Designing an antibody Fv against a ribosomal L7Ae/L30e/S12e/Gadd45 family protein

The target, from a Candidatus Woesearchaeota archaeon (residues unprefixed): MEKLKQDLLESSEKLVFGTERNLKLLKDDRIKRIYITSNCIDTIKEEIKRYALHNGKTEIVELNATNSETGLICKKPFSISVIGLIK

The starting Fv (heavy chain H: and light chain L:, each numbered sequentially): VH: QVQLVQSGAEVKKPGASVKVSCRASGYTFTNYVLSWVRQAPGQGLEWMGWITLSGGYTDYSQKLQGRVTMTTDTSTNTVYMELRTLQSDDTAVYYCARFKESVDSYDEEYDESVWGQGTTVTVSS VL: DVVMTQSPLSLPVTLGQPASISCRSSQSLVDNQGNTFLNWFQQGPGQSPRRLIYKVSNRSSGVPDRFSGSGSGTDFTLKISRVEAEDVGVYYCMQMSKGPQTFGGGTKVEIK

Computed backbone of the complex, before any changes:
Amino acid sequence: MEKLKQDLLESSEKLVFGTERNLKLLKDDRIKRIYITSNCIDTIKEEIKRYALHNGKTEIVELNATNSETGLICKKPFSISVIGLIK
Amino acid sequence: QVQLVQSGAEVKKPGASVKVSCRASGYTFTNYVLSWVRQAPGQGLEWMGWITLSGGYTDYSQKLQGRVTMTTDTSTNTVYMELRTLQSDDTAVYYCARFKESVDSYDEEYDESVWGQGTTVTVSS
Amino acid sequence: DVVMTQSPLSLPVTLGQPASISCRSSQSLVDNQGNTFLNWFQQGPGQSPRRLIYKVSNRSSGVPDRFSGSGSGTDFTLKISRVEAEDVGVYYCMQMSKGPQTFGGGTKVEIK
């Protein structure tokens, strides 16, 4: 959570919210760090981990917060299951 | 059937506080955000703030910041909204509500818009 | 805060005729992910509000297909193709694209 708060403060313009866009970027090895919420569905988690392992340098951060809590932490009025920091 | 059941009507004097409860029944979910929305007599809807049931994370409207506190009791699936330093223009019906939105289409964006029955708070001398 | 402006404030309609309600935002509601979280609510007399439309144009479950939503950017419209007696009440737009969530001022629909 502290890493996400740091990125929100310092690199907010590089943050991408949502699974579909992050998976596209991850497949192209364009994600430096990817955040996964505690209630992100398992098939999505597994897909993210598989691409991150293949890329070799993508940092995976598993949050203790749910998608609803993560939305509020990000000051967004919607829930967010996946957050990526682009390279 | 998902329901939000609120506590009963309250009459308060200026300067007092009110604490309204909102109990979620009919589901076991802890991953919800409840909003509080109020409506003064003959007026429109005003968003007051929201709270997560599971983590107690809150965000309040700027207008009410400093006067409102929202808390949860996860053992009873209940949210509380406390409004302090009441004035006559705080007279309103107070609703708790859930309207689900997600950036991800697969988060089962059900049209689960559920509103409590409302709690009338009257502030008069 | 995003200001939501509805027009008209009052809309008397004849049963069976169409009705149209406008909602304008002070800022674009398209977020940098391409989402537009614009909702429409209906509040019947003495009732709690209920959601009719989410994400501009999606009808909530149980909402009749005579209700439709459209629009983009800052301009949004709710249409009722044929007004029925049960449609009386106040309609509110509400945005969830920018924090904090904000409501329009409401449009009162009544049968004349």

All structures and binding outcomes here are predictions from modelled interfaces, not measurements.

1. What happens with H:Asn31→Asp, H:Lys100→Leu and H:Val103→Ile together? In CDR-H1, H:Asn31 hydrogen-bonds to Thr66, Asn67 and Ser68. In CDR-H3, H:Lys100 has no steady contact, while H:Val103 rests against Phe17, Gly18, Phe78 and Ile80 and pairs backbones with Ser79. The candidate underperforms in silico. No reliable pose emerges, so contacts cannot identify the cause.

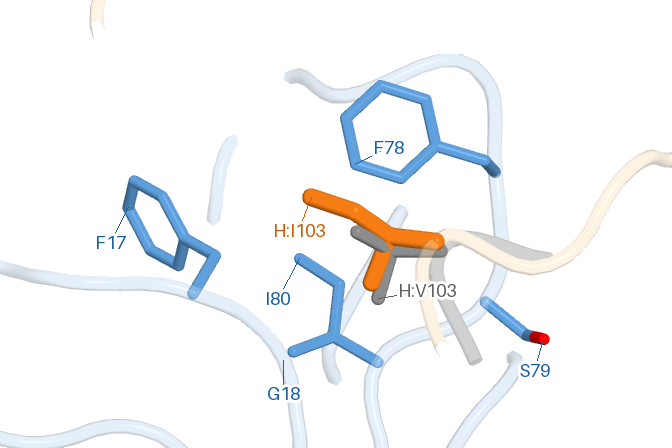
H:Val103→Ile near Phe17, Phe78 and Ser79, with the old side chain gray, the new one orange and target residues blue. Dashes in these pictures mark polar contacts in a single prediction; the discussion ignores those that don't recur across predictions.

2. Does H:Asp111→Asn matter, at a CDR-H3 position without steady target contact? Predicted affinity is about unchanged, and the starting Fv remains the working design. The asparagine makes no lasting contact either, so this charge seems dispensable.

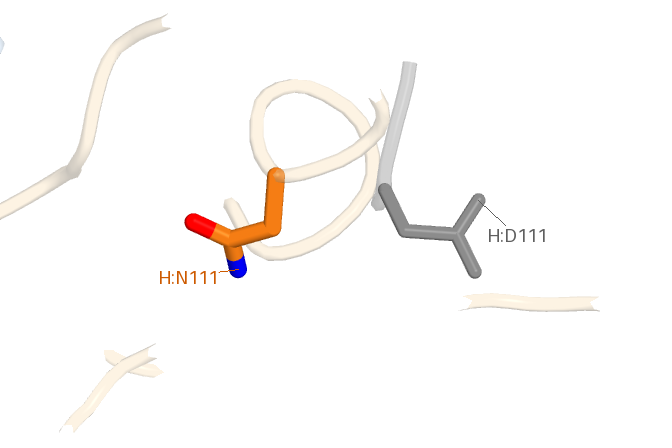
H:Asp111→Asn, with the old binder overlaid on the new pose and no target residue close enough to draw.

3. How do H:Tyr32→Asp, H:Asp107→Glu and L:Asn35→Tyr fare? Of the old residues, only H:Asp107 engages the target, hydrogen-bonding to Asn67 and Ser81. The modelled interface improves, and this becomes the working design. H:Glu107 keeps those bonds, H:Asp32 stays uninvolved, and L:Tyr35 reaches Phe17's backbone. Nearby, L:Asp31 gains a salt bridge to Lys76, L:Asn32 bonds to that lysine, and L:Gln33 bonds to Leu15's backbone. Better seating of CDR-L1 may explain the gain, though no swap is isolated.

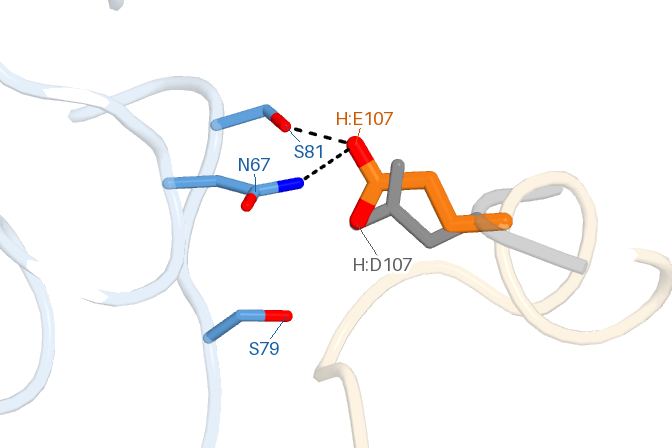
H:Asp107→Glu with Asn67, Ser79 and Ser81.

4. What follows from H:Glu101→Lys, where the glutamate bonds to Ser79 through its backbone? Predicted affinity decreases sharply, and the complex has no dependable pose. Lysine offers the same backbone atoms, so the charge reversal may instead unsettle CDR-H3 or repel the target's Lys75 and Lys76.

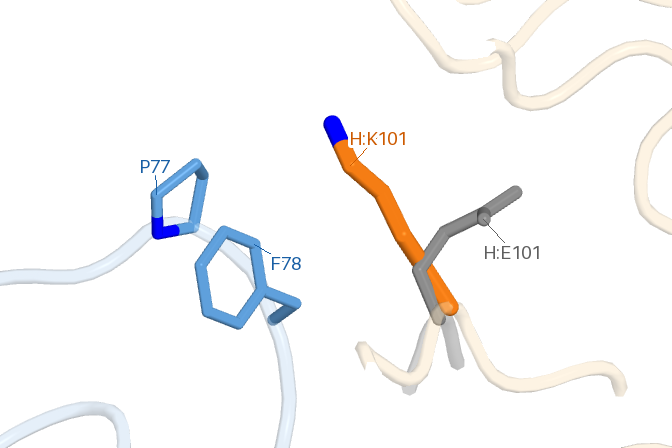
H:Glu101→Lys beside Pro77 and Phe78.

5. Consider H:Leu53→Pro, H:Phe99→Met and L:Gly99→Leu: the heavy-chain residues lack steady contacts, and the CDR-L3 glycine only grazes Pro77. What results? The candidate is superior by the score, and all three swaps carry forward. L:Leu99 lies against Lys75, Lys76 and Pro77, while the other two remain out of contact. Leucine plausibly covers the proline ring and lysine stems as glycine cannot, although indirect heavy-chain effects are possible.

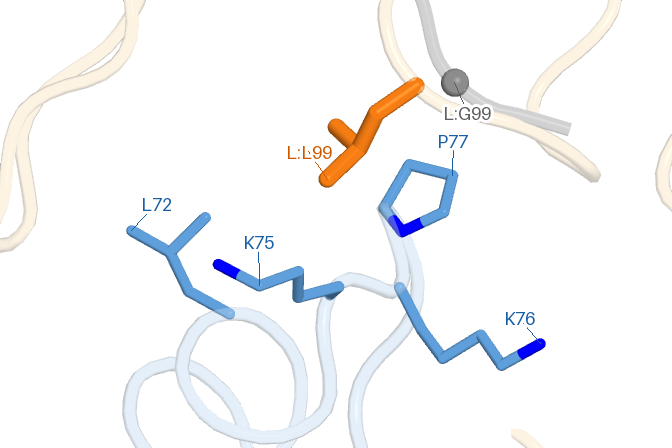
L:Gly99→Leu with Leu72, Lys75, Lys76 and Pro77.

6. What about L:Asp31→Tyr, L:Gln33→Val and L:Leu99→Phe? The aspartate pairs with Lys76 and touches Phe78. The glutamine bonds to Arg21 and the Leu15 and Phe17 backbones, and the leucine covers Lys75 through Pro77. The modelled interface deteriorates. L:Tyr31 meets Phe17 and Phe78, L:Val33 touches only Arg21, and L:Phe99 merely brushes Lys75 and Pro77. The new packing apparently cannot repay the lost salt bridge and hydrogen bonds.

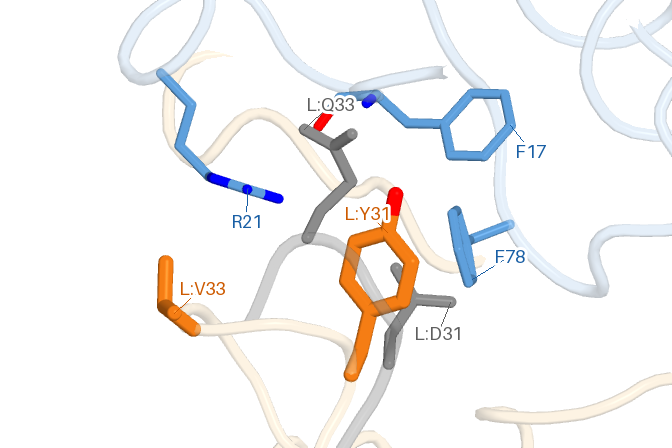
L:Gln33→Val and L:Asp31→Tyr near Phe17, Arg21 and Phe78, with the old binder overlaid on the new pose.

7. What does H:Val103→Ile do alone, now that the valine touches Phe78 and Ile80 and pairs with Ser79? The score is essentially level, so valine stays. Isoleucine keeps these contacts and adds Phe17 and Gly18. Its acceptance points toward the other swaps in candidate 1, although the background has since changed.

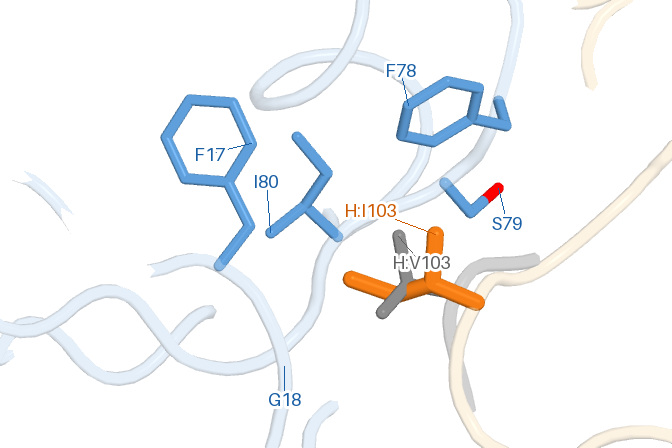
H:Val103→Ile amid Phe17, Gly18, Phe78, Ser79 and Ile80.

8. How does the design respond to H:Val33→Tyr, L:Asp31→Gln and L:Asn32→Phe? The valine skims Ser68, and both light-chain residues hold Lys76. Predicted affinity decreases. H:Tyr33 leans on Ser68 and bonds to Pro77's backbone, and L:Phe32 meets Phe17, but L:Gln31 makes no steady contact. Releasing Lys76 probably outweighs the additions.

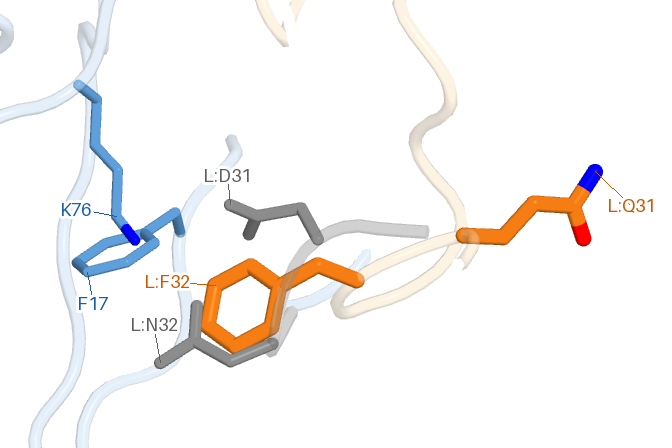
L:Asn32→Phe and L:Asp31→Gln near Phe17 and Lys76, with the old binder overlaid on the new pose.

9. And H:Asn31→Asp with L:Asp31→Gln and L:Leu99→Val? These replace, respectively, contacts with Asn39 and Ser68, with Lys76 and Phe78, and with Lys75 through Pro77. This candidate is inferior by the score. H:Asp31 retains only its backbone bond to Ser68, while L:Val99 preserves the leucine's contacts. Neutral L:Gln31 touches Phe78 but cannot form the salt bridge, and L:Asn32 also releases Lys76, again a likely cost.

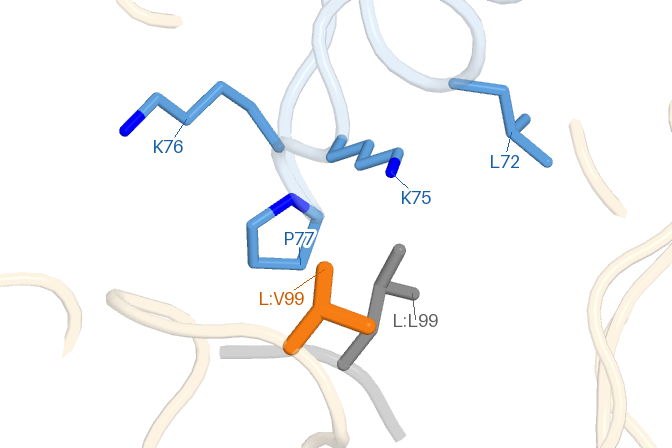
L:Leu99→Val with Leu72, Lys75, Lys76 and Pro77.

10. Does H:Thr52→Val change anything in CDR-H2, where the threonine rests on Glu69? The modelled interface holds steady, and the swap is not kept. The similarly shaped valine settles against Ser68 instead, suggesting that the hydroxyl contributes little.

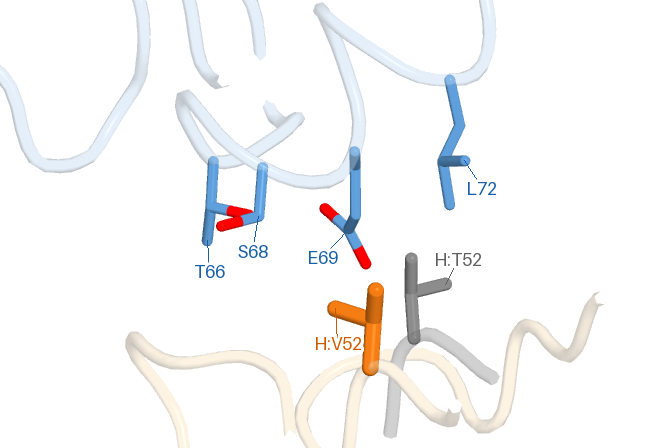
H:Thr52→Val near Thr66, Ser68, Glu69 and Leu72.

11. What comes of H:Val33→Ala, L:Ser97→Arg and L:Leu99→Glu? The valine lightly touches Ser68, the serine skims Pro77 and Phe78, and the leucine covers Lys75 through Pro77. In silico, the combination underperforms. H:Ala33 still brushes Ser68, but neither new charged residue holds the target. Despite the nearby lysines, L:99 seems better served by nonpolar packing than by an acid.

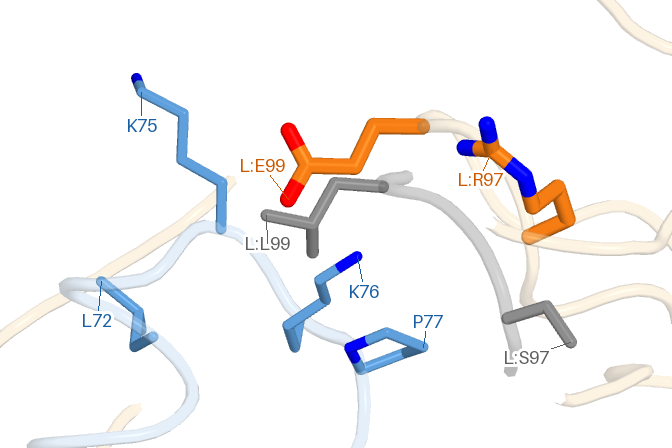
L:Leu99→Glu and L:Ser97→Arg near Leu72, Lys75, Lys76 and Pro77.

12. How do H:Tyr106→Phe, L:Asp31→Asn and L:Met96→Ile compare with the working design? The tyrosine bonds to Thr19 and nestles against it, Ile41 and Ile44. The aspartate pairs with Lys76, and the methionine touches Pro77. The modelled interface deteriorates greatly. H:Phe106 and L:Ile96 preserve the packing, but the Thr19 hydrogen bond and Lys76 salt bridge vanish. Those polar losses are plausible causes, in unknown shares.

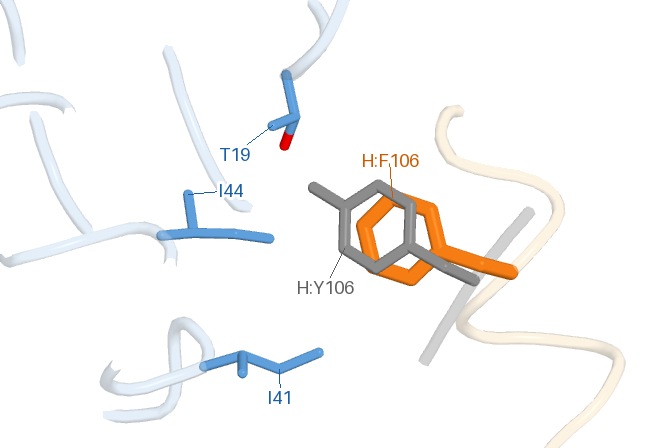
H:Tyr106→Phe with Thr19, Ile41 and Ile44.

13. What is the effect of H:Lys100→Arg, H:Val103→Ser and L:Gln33→Tyr? The lysine now bonds to Asn67, the valine touches Phe78 and Ile80, and the glutamine grips the Leu15–Phe17 backbone. Predicted affinity decreases steeply. H:Arg100 only grazes Asn67 and Ser79, and H:Ser103 adds a bond to Ser79 but loses Ile80. L:Tyr33 lies on Phe17 and Arg21 without the glutamine's strand bonds. CDR-L1 also releases Lys76, so several losses probably combine.

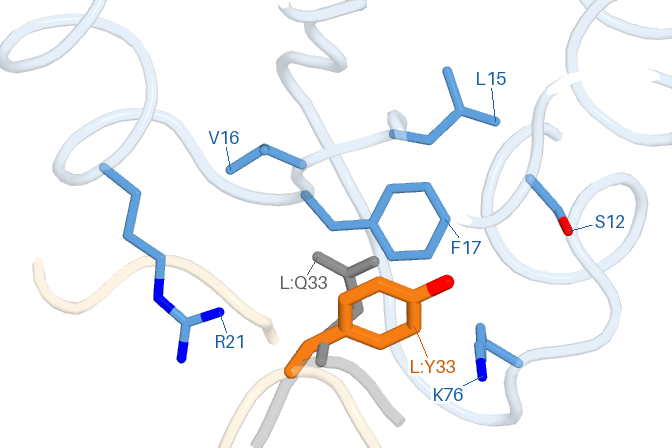
L:Gln33→Tyr near Leu15, Val16, Phe17, Arg21 and Lys76.

14. What if H:Ser54→Asp replaces a hydrogen-bond partner of Glu69? By the score, little changes, and serine stays. The aspartate brings like charges together, and H:Gly55 loses its backbone bond to Glu69. The contacts do not explain why this is tolerated.

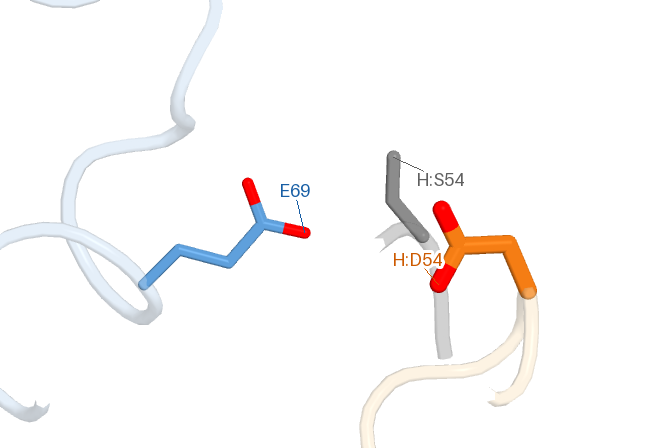
H:Ser54→Asp beside Glu69.

15. How does L:Ser97→Met fare alone, given the serine's faint contact with Pro77 and Phe78? It underperforms in silico. Methionine only brushes Pro77, while L:Met96 loses that proline, L:Gln33 loses Val16, and H:Tyr106 stops packing against Thr19. Added bulk may displace neighbouring loops, which would also fit the arginine in candidate 11.

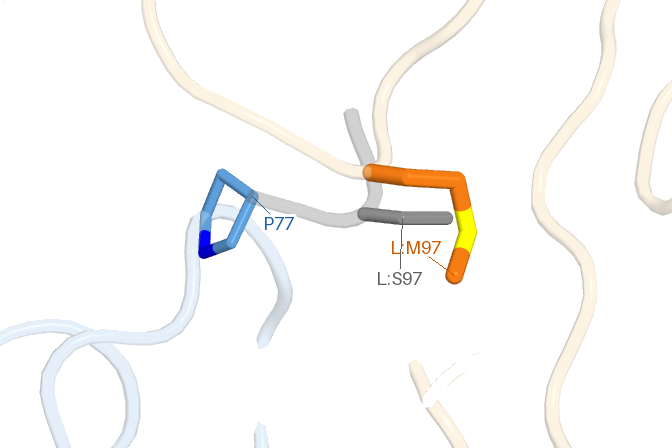
L:Ser97→Met beside Pro77.

16. What does L:Met96→Arg do, where the methionine rests on Pro77? The candidate outperforms the working design by a wide margin in silico and replaces it. Arginine still touches Pro77 and forms no salt bridge with the target. Elsewhere, H:Trp50 gains Lys76, H:Asp59 pairs with Lys75, and H:Asp104 bonds to Glu20's backbone, while H:Val103 loses its pairing with Ser79. The benefit may come from reseating the loops, since the local contact does not explain it.

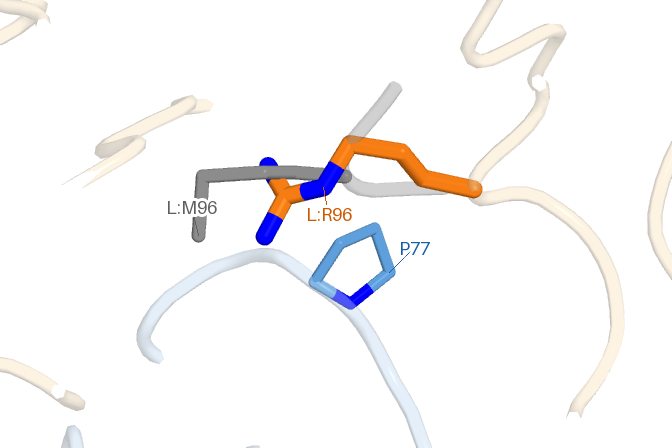
L:Met96→Arg beside Pro77.

Candidate 16 is the best overall, with a confidently modelled interface that is far superior to the start by the score. It carries H:Tyr32→Asp, H:Leu53→Pro, H:Phe99→Met, H:Asp107→Glu, L:Asn35→Tyr, L:Met96→Arg and L:Gly99→Leu.

Its sequence: VH: QVQLVQSGAEVKKPGASVKVSCRASGYTFTNDVLSWVRQAPGQGLEWMGWITPSGGYTDYSQKLQGRVTMTTDTSTNTVYMELRTLQSDDTAVYYCARMKESVDSYEEEYDESVWGQGTTVTVSS VL: DVVMTQSPLSLPVTLGQPASISCRSSQSLVDNQGYTFLNWFQQGPGQSPRRLIYKVSNRSSGVPDRFSGSGSGTDFTLKISRVEAEDVGVYYCMQRSKLPQTFGGGTKVEIK

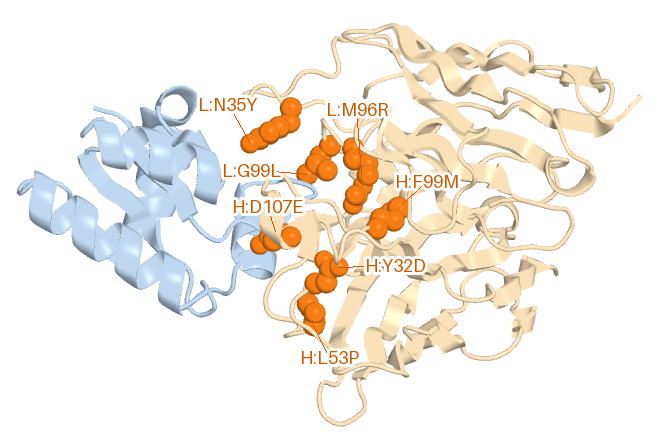
The final complex, with the target pale blue, the binder pale orange and side chains differing from the start as orange spheres.

The predictions favor a binder that surrounds the target's Lys75–Phe78 loop. That means acids at L:31 and H:59 for the lysines, asparagine at L:32, an aliphatic residue such as leucine at L:99, and rings at H:50 and L:37. Arginine at L:96 has the clearest individual support. On the neighbouring surface, the models favor glutamine at L:33 for the Leu15–Phe17 backbone, tyrosine at L:35 for Arg21 and Phe78, valine or isoleucine at H:103, and tyrosine at H:106 for Thr19, Ile41 and Ile44. Most of these preferences rest on combined swaps or modelled contacts alone.

H:52, H:54 and H:111 tolerate the swaps tried. The predictions argue against lysine at H:101, bulk at L:97, removing the charge at L:31, and trading CDR-L1's polar bonds for extra packing.